The binder studied here, a nanobody, covers a largely helical surface of a WPP domain-containing protein from Araucariaceae, along with a loop near that protein's N terminus. The surface mixes hydrophobic side chains with polar and basic ones. All structures and binding effects described here are computed, not measured.

Target sequence: MAASQFSFSLWPPSERTRAAVVERMEKTLSSPSVLSKKYGQFDTEQAYSVAKRIEEEAFAASKDAATSESGDNGSHVLQFYSKEISKRMLEAAKSHASNQNTPHDNHSVSQEGAPNPATQASDS

Starting nanobody sequence: QVQLQESGGGLVQPGGSLRLSCAASGTIFIILYEGWYRQAPGKERELVASILSDVRKKYAESVEGRFTISRDNVKNTLYLQMNSLKPEDTAMYYCRDQVTGSWGQGTQVTVSS

Predicted complex (target, then binder):
């Protein structure tokens, strides 16, 4: 038996929910955080533009997952959506670090690592 | 990998308040669906509160009106404000990332009469 969950629809998110996700991404990218500490902060305008793109891409990918698998109340699709967002945020942060910090404390991140974290201890 | 760290538990008198925190660390940057669970000795672990990224919040009936779930997106920290605590709230409290299925290690809340 799965752990209990409250009864409400998780998928698809409303327009308001999607906007909130974009705003959270923007703030995470443009504020001090684990991510920005490692890869550099985006300025606010750039963070919003990137967040908007990431959310749109993640949502589209998740619609495809939704048609291939019917979850209980949409929780599996929401999990996929969240994972897609996180992966794309990491990729964007790495790309940002390559472009931004070249002049001084330059740590070229052109090394195409898989998105695997350095701490390969996976959730498995 | 995500590591979740709960804190803020402790011993409190009935009617008191505590605020639990769950700090996420690691490479996961956005947690969209989160919950607080609790498990009293000899009982099943039960969902107490959940939050979907856009502030859609739900609570178990036993805590509604007394507990508030919230999040600080900059610190990537989930909170559970517990007011008007009762002895029945005594339990180990766990945060959970509903997306990855990851659990914290728990923080003990004891409400002594």
């Amino acid at each position: 038996m799965a752990a209990s969950q409250f009864s409400f629809s998780l998928w698809p998110p409303s327009e308001r929910t999607r906007a909130a996700v974009v705003e959270r991404m923007e703030k995470t990218l443009s504020s001090p955080s684990v991510l920005s500490k490692k890869y550099g902060q985006f300025d606010t305008e750039q963070a919003y533009s990137v967040a908007k793109r990431i959310e749109e891409e993640a949502f589209a990918a998740s619609k495809d997952a939704a048609t291939s698998e019917s979850g209980d109340n949409g929780s599996h699709v929401l999990q996929f959506y969240s994972k897609e967002i996180s992966k794309r945020m990491l990729e964007a942060a790495k790309s940002h670090a390559s472009n931004q910090n070249t002049p001084h404390d330059n740590h070229s991140v052109s090394q195409e690592g898989a998105p695997n974290p350095a701490t390969q201890a996976s959730d498995s | 990998q995500v590591q979740l760290q709960e804190s803020g538990g402790g011993l409190v008198q009935p009617g008191g308040s505590l605020r639990l925190s769950c700090a996420a660390s690691g490479t996961i940057f956005i947690i969209l669906y989160e919950g607080w669970y609790r498990q009293a000795p000899g009982k099943e672990r039960e969902l107490v509160a959940s939050i979907l990224s856009d502030v859609r919040k739900k609570y178990a009936e036993s805590v509604e009106g007394r507990f508030t779930i919230s999040r600080d997106n900059v610190k990537n920290t989930l909170y559970l404000q517990m007011n008007s605590l009762k002895p029945e709230d005594t339990a180990m409290y766990y945060c959970r990332d509903q997306v990855t299925g990851s659990w914290g290690q728990g923080t003990q809340v004891t409400v002594s009469s």

Residues are numbered sequentially along each chain, not by an antibody scheme. Initially, the binder's CDR1 lies against target Arg24 and the helix running from Tyr81 to Met89. CDR2 and nearby framework residues cover the target loop around Phe6, Phe8 and Leu10, while CDR3 reaches target Gln79. Each variant is made from the best design so far, called the template, and compared with it.

Next to the template, the Ile31Asp variant is predicted to bind the target worse. Ile31 in CDR1 forms a backbone hydrogen bond to target Arg24. Aspartate could in principle keep that bond and attract the arginine, yet the variant has no reliable modelled pose. The contacts do not explain the loss, and Ile31 stays.

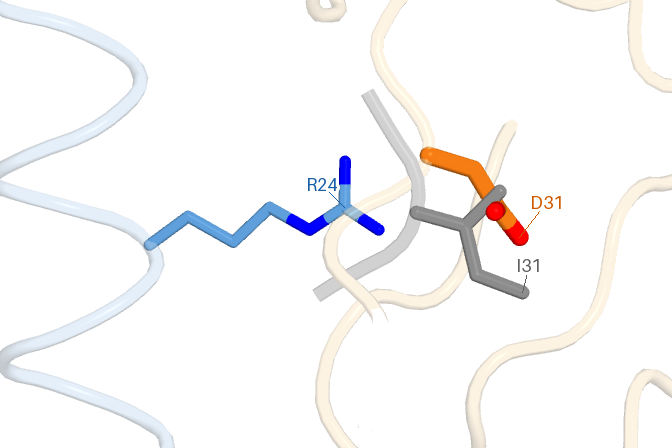
Ile31Asp beside target Arg24, with the old side chain in gray, the new one in orange and the target in blue. Only one of the repeated predictions is pictured each time, with dashes for its possible hydrogen bonds; some don't hold up in repeat predictions, and the text doesn't count them.

Predicted affinity following Leu32Tyr/Leu52Ile is far lower. In the template, Leu32 in CDR1 rests against target Tyr81 and Ser82, and Leu52 in CDR2 against target Leu10. The variant cannot be placed with confidence. A larger ring at 32 or branching near the backbone at 52 may disturb the fit, but the two effects cannot be separated.

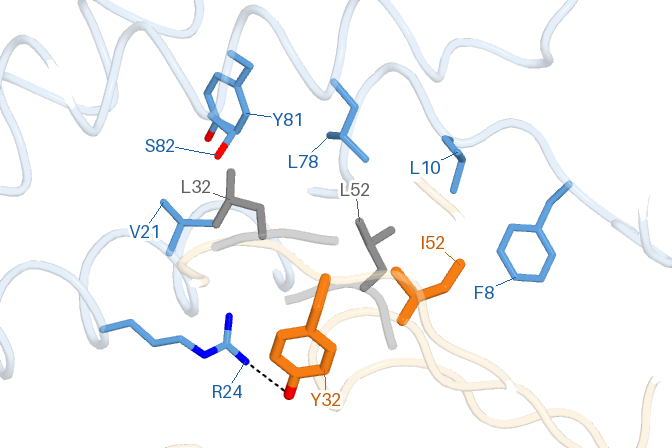
Leu32Tyr/Leu52Ile among target Phe8, Leu10, Val21, Arg24, Leu78, Tyr81 and Ser82.

With Gly26Asn/Tyr33Lys/Tyr59Trp, the modelled hold of the binder on the target loosens. Gly26 in CDR1 and Tyr59 in CDR2 only graze target Val34 and Phe6, respectively, whereas Tyr33 in CDR1 sits against target Phe8 and Leu10. No dependable pose emerges. A charged lysine facing those hydrophobic residues is a plausible cause, though it is not tested alone.

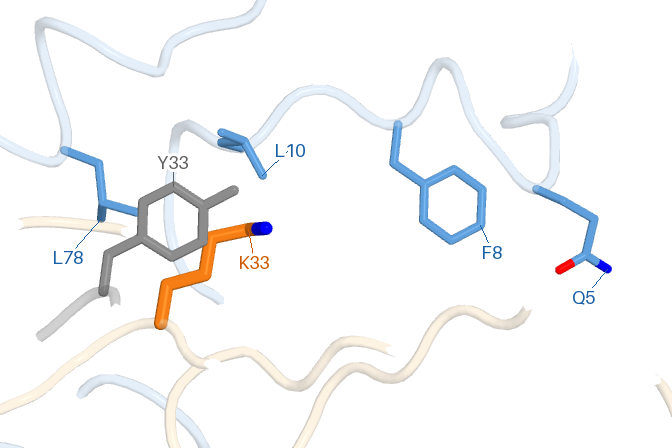
Tyr33Lys with target Gln5, Phe8, Leu10 and Leu78.

The Ser50Tyr/Ser53Ile variant is judged to bind worse than the template in the computed comparison. Both CDR2 residues gain contacts: Tyr50 extends the serine's contact with target Phe6 to Phe8 and Leu10, and Ile53 meets target Ala20, Val21 and Arg24, where serine only brushes Thr17 and Val21. However, binder Leu52 leaves target Leu10, and binder Lys58 loses its hydrogen bond to the backbone of target Ser7. The added bulk may displace useful neighbouring contacts.

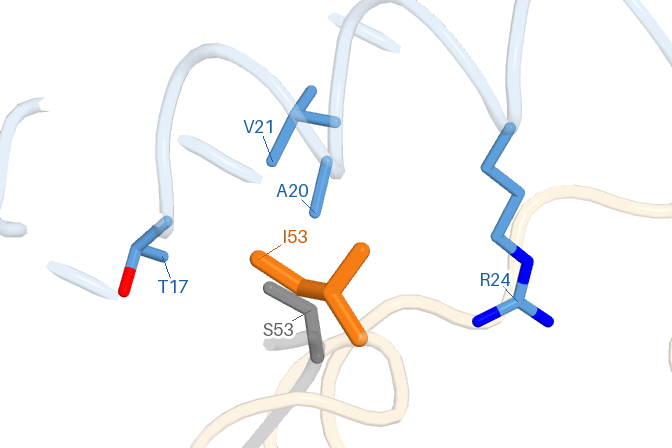
Ser53Ile with target Thr17, Ala20, Val21 and Arg24.

The Gly26Asp variant is predicted to bind about as well as the template. The faint contact of glycine with target Val34 disappears, and aspartate finds no steady partner, although binder Val55 now touches target Arg16. This edge of CDR1 appears to tolerate a charge without benefiting from it, and the template is unchanged.

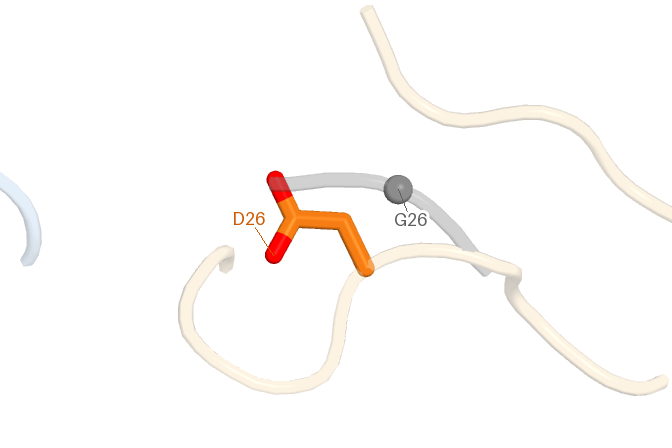
Gly26Asp, with the old binder laid onto the new pose and no target residue close enough to draw.

Computed affinity following Phe29Ile/Arg56Ser is essentially unchanged. Phe29 in CDR1 only skims target Ser86, and isoleucine makes no lasting contact. In CDR2, Ser56 trades the arginine's hydrogen bond to the backbone of target Ser9 for contact with Phe8. Binder Ser50 also reaches target Phe8, and binder Ser53 settles against target Thr17. Gains and losses may cancel, and neither mutation is adopted here.

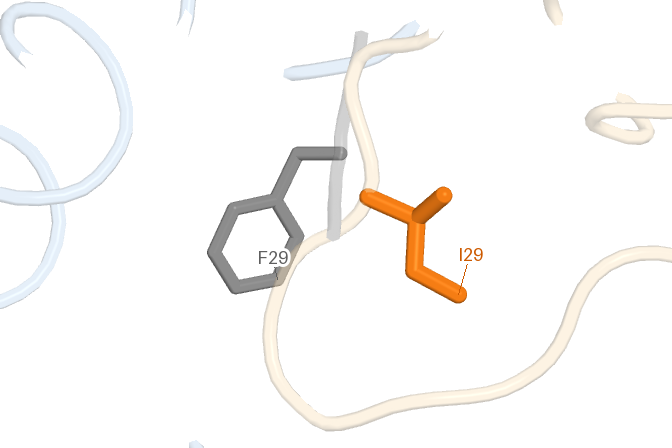
Phe29Ile, with the old binder laid onto the new pose and no target residue within drawing range.

With Tyr33Asp, the predicted hold on the target loosens sharply. The tyrosine ring lies against target Phe8 and Leu10, and without it the variant has no reliable pose. Aspartate is short and costly to remove from water, so it probably cannot replace an aromatic group against these side chains. The result is consistent with the earlier variant carrying lysine here.

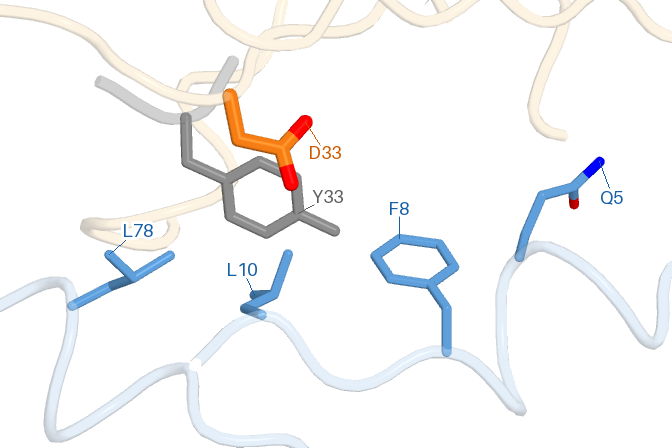
Tyr33Asp with target Gln5, Phe8, Leu10 and Leu78.

Evaluated against the template, Gly26Glu is expected to bind equivalently. Like aspartate, glutamate gives up the slight contact with target Val34 and makes no stable one of its own. Binder Thr27 gains a hydrogen bond to the backbone of target Leu35, and binder Val55 meets target Arg16, without a net benefit. Gly26 is retained.

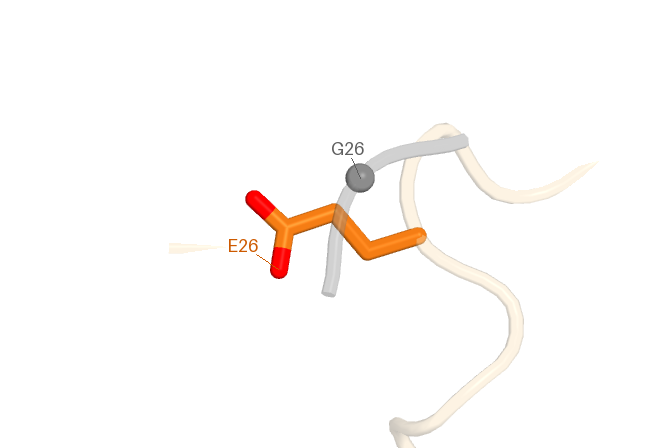
Gly26Glu, with no target residue near enough to be shown.

Next to the template, the Ile28Pro variant is predicted to bind about equally well. Ile28 in CDR1 hardly reaches target Ser86, whereas proline rests on target Leu35. Binder Phe29 gains contact with target Ser86, but binder Lys58 loses its hydrogen bond to the Ser7 backbone of the target. The loop seems to accept a rigid residue here, though the mutation is not kept.

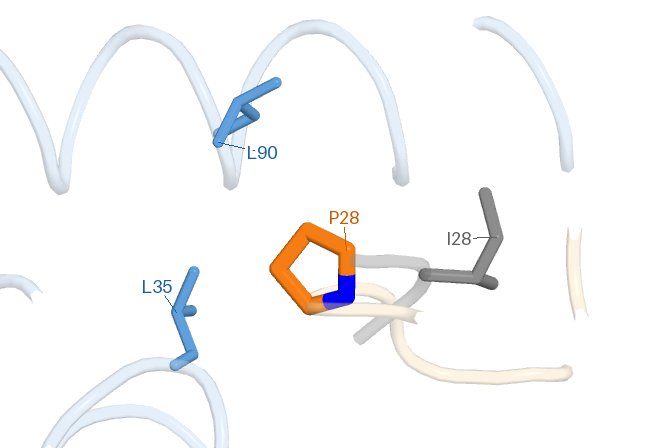
Ile28Pro with target Leu35 and Leu90, the old binder laid onto the new pose.

Modelled affinity following Gly26Asp/Leu52Val is lower, and the pose is uncertain. Because Gly26Asp alone is neutral, the loss points to Leu52Val. Leucine reaches target Leu10, and the shorter valine may not. Both replacements tried at 52 branch at the beta carbon and occur in variants predicted to bind less well, suggesting that leucine's shape matters as well as its hydrophobicity.

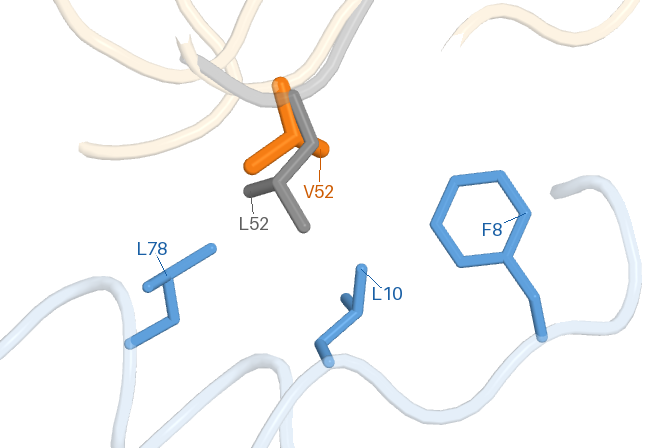
Leu52Val with target Phe8, Leu10 and Leu78, the variant laid onto the earlier design's pose.

With Arg56Ser/Val99Thr, the computed hold on the target tightens. Ser56 again exchanges the hydrogen bond to target Ser9 for contact with Phe8. In CDR3, Thr99 keeps valine's contact with target Gln79 and adds a backbone hydrogen bond to it. Binder Ser50 and Leu52 also meet target Phe8, and binder Phe29 meets target Ser86. Threonine, similar to valine in size but polar, may suit this polar stretch of helix, although neither mutation is tested alone. This variant becomes the template.

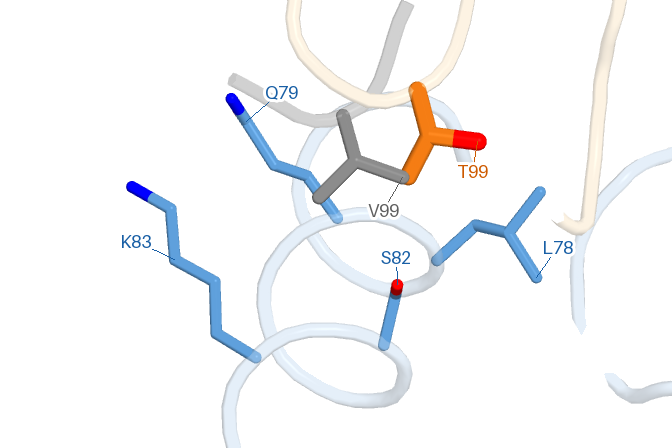
Val99Thr with target Leu78, Gln79, Ser82 and Lys83.

The Val55Gln/Lys57Gln/Arg96Ile variant is judged far worse than the new template in predicted binding. In CDR2, Val55 lies against target Arg16 and Lys57 grazes target Phe8, while Arg96 in CDR3 lightly touches target Ala3 and Gln5. The variant yields no trustworthy pose. These modest contacts do not account for so large a loss, and no single mutation can be blamed.

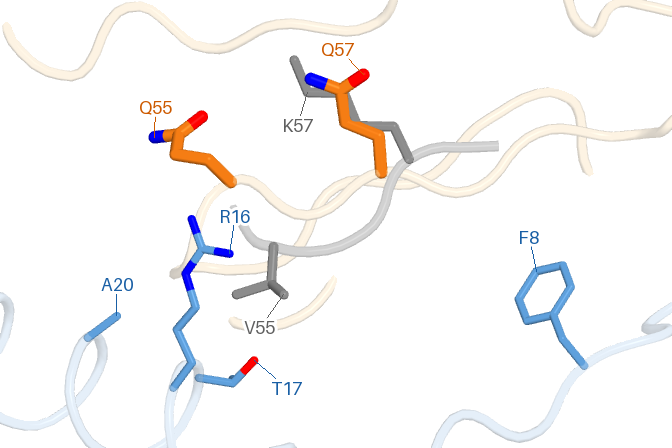
Val55Gln/Lys57Gln with target Phe8, Arg16, Thr17 and Ala20.

Next to the template, the Ile28Tyr variant is predicted to bind better. Tyrosine itself only brushes target Val34, much as isoleucine brushes Ser86, but the pose shifts. Binder Phe29 moves from target Ser86 to Leu90. Binder Ile30 gains target Met25 while losing its backbone hydrogen bond to Ser82, and binder Leu32 exchanges target Tyr81 for Arg24. The benefit probably comes from reseating CDR1 on more hydrophobic surface. This variant becomes the template.

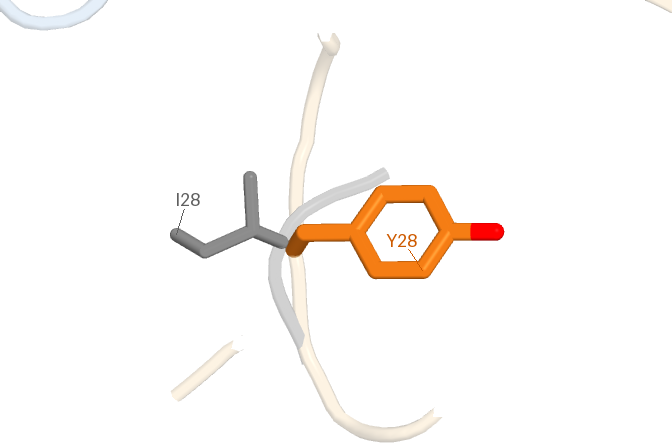
Ile28Tyr, with the old binder laid onto the new pose and no target residue close enough to appear.

Predicted affinity following Phe29Val/Glu34Gln/Gln98Met is higher. Val29 keeps phenylalanine's contacts with target Leu35 and Leu90 and adds Ser86 and Met89, suggesting that a compact side chain nestles further in. Binder Tyr28 now rests on target Val34, and binder Leu32 gains target Val21. Binder residue 34 in CDR1 has no steady target contact before or after, and Met98 in CDR3 preserves glutamine's backbone hydrogen bond to target Gln79. Position 29 shows the clearest change, but its contribution is not isolated. All three mutations pass into the template.

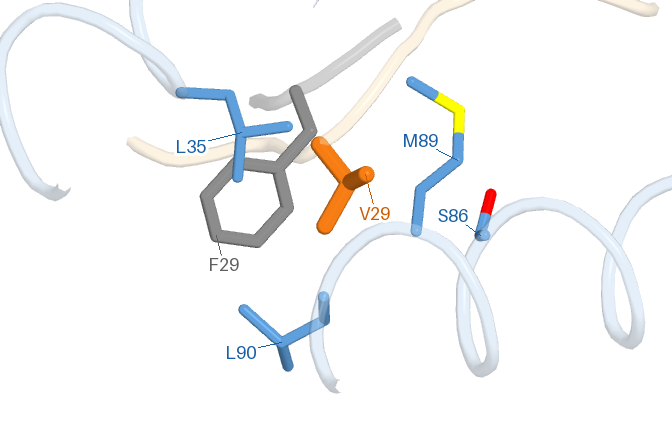
Phe29Val with target Leu35, Ser86, Met89 and Leu90.

With Thr99Phe, the modelled hold on the target loosens greatly. In the current template, Thr99 has a backbone hydrogen bond to target Gln79 and another hydrogen bond to Ser82, and it lies against Ser82 and Lys83. Phenylalanine keeps the packing and reaches Ser86 but loses both bonds, while binder Lys58 loses target Phe8. A large ring apparently cannot replace the close polar fit, so Thr99 stays.

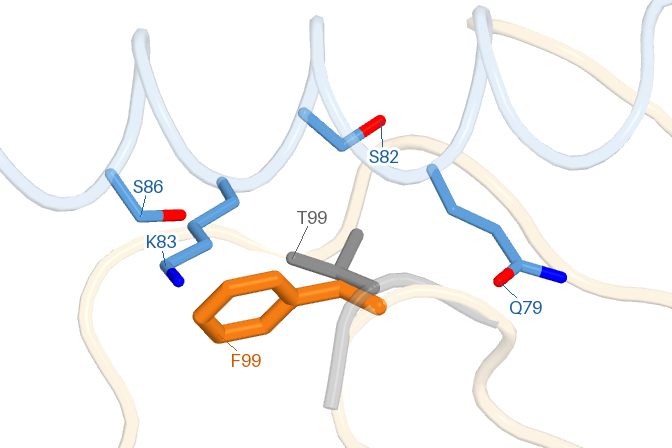
Thr99Phe with target Gln79, Ser82, Lys83 and Ser86.

Compared with the template, Tyr33Phe/Val55Asn is predicted to bind worse. Tyr33, by now against target Leu78 and Gln79, gives way to a phenylalanine touching Thr17, Val21, Leu78 and Tyr81. Asn55 loses valine's contact with target Ala20. The pose shifts, giving binder Leu32, Leu47 and Ser53 new contacts but pulling binder Tyr28 from target Val34 and binder Val29 from target Leu35 and Leu90. Losing these hydrophobic contacts may outweigh the gains. Either mutation could be responsible, and neither is kept.

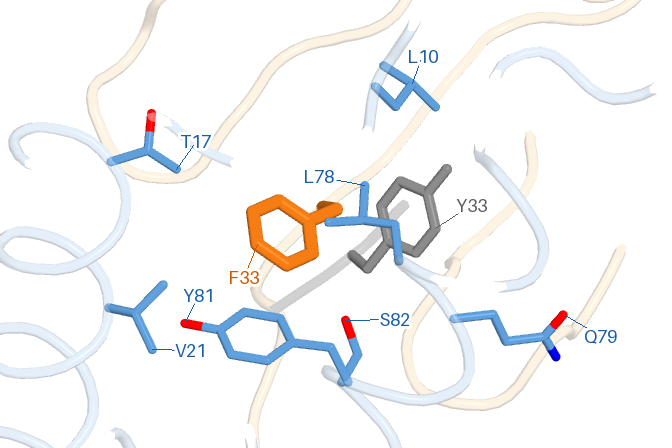
Tyr33Phe with target Leu10, Thr17, Val21, Leu78, Gln79, Tyr81 and Ser82.

The best design overall carries Ile28Tyr/Phe29Val/Glu34Gln/Arg56Ser/Gln98Met/Val99Thr. It is predicted to bind far better than the starting nanobody, with a confidently modelled interface.

Final nanobody sequence: QVQLQESGGGLVQPGGSLRLSCAASGTYVIILYQGWYRQAPGKERELVASILSDVSKKYAESVEGRFTISRDNVKNTLYLQMNSLKPEDTAMYYCRDMTTGSWGQGTQVTVSS

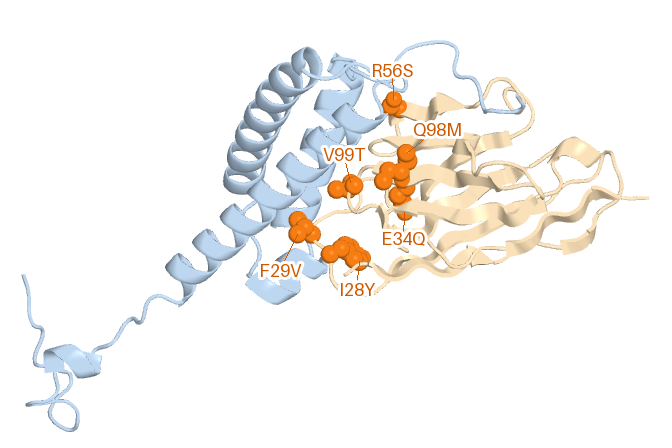
The whole final complex, with the target in pale blue, the binder in pale orange and the side chains that differ from the start as orange spheres.

For this target, the predictions favor a hydrophobic CDR1: tyrosine at binder position 28 beside target Val34, a compact valine at 29 against target Leu35, Met89 and Leu90, and aliphatic residues at 30 and 32 against target Met25, Val21 and Ile85. Target Arg24 is held by hydrogen bonds from the backbone of binder Ile31 and from framework Asn73. Tyrosine is preferred at 33 and leucine at 52. Small residues at 50, 53 and 56, with valine at 55, appear to suit CDR2, where Lys58 covers target Phe6, Phe8 and Leu10. In CDR3, a small polar residue at 99 is favored for hydrogen bonding to target Gln79 and Ser82.

The predictions argue against aspartate at binder positions 31 and 33, valine at 52 and a bulky ring at 99. More tentatively, they disfavor enlarging 50 and 53 together or placing a polar amide at 55. Acidic residues at 26 bring no expected gain, and extra contacts are of doubtful value when they cost existing hydrogen bonds or unseat CDR1.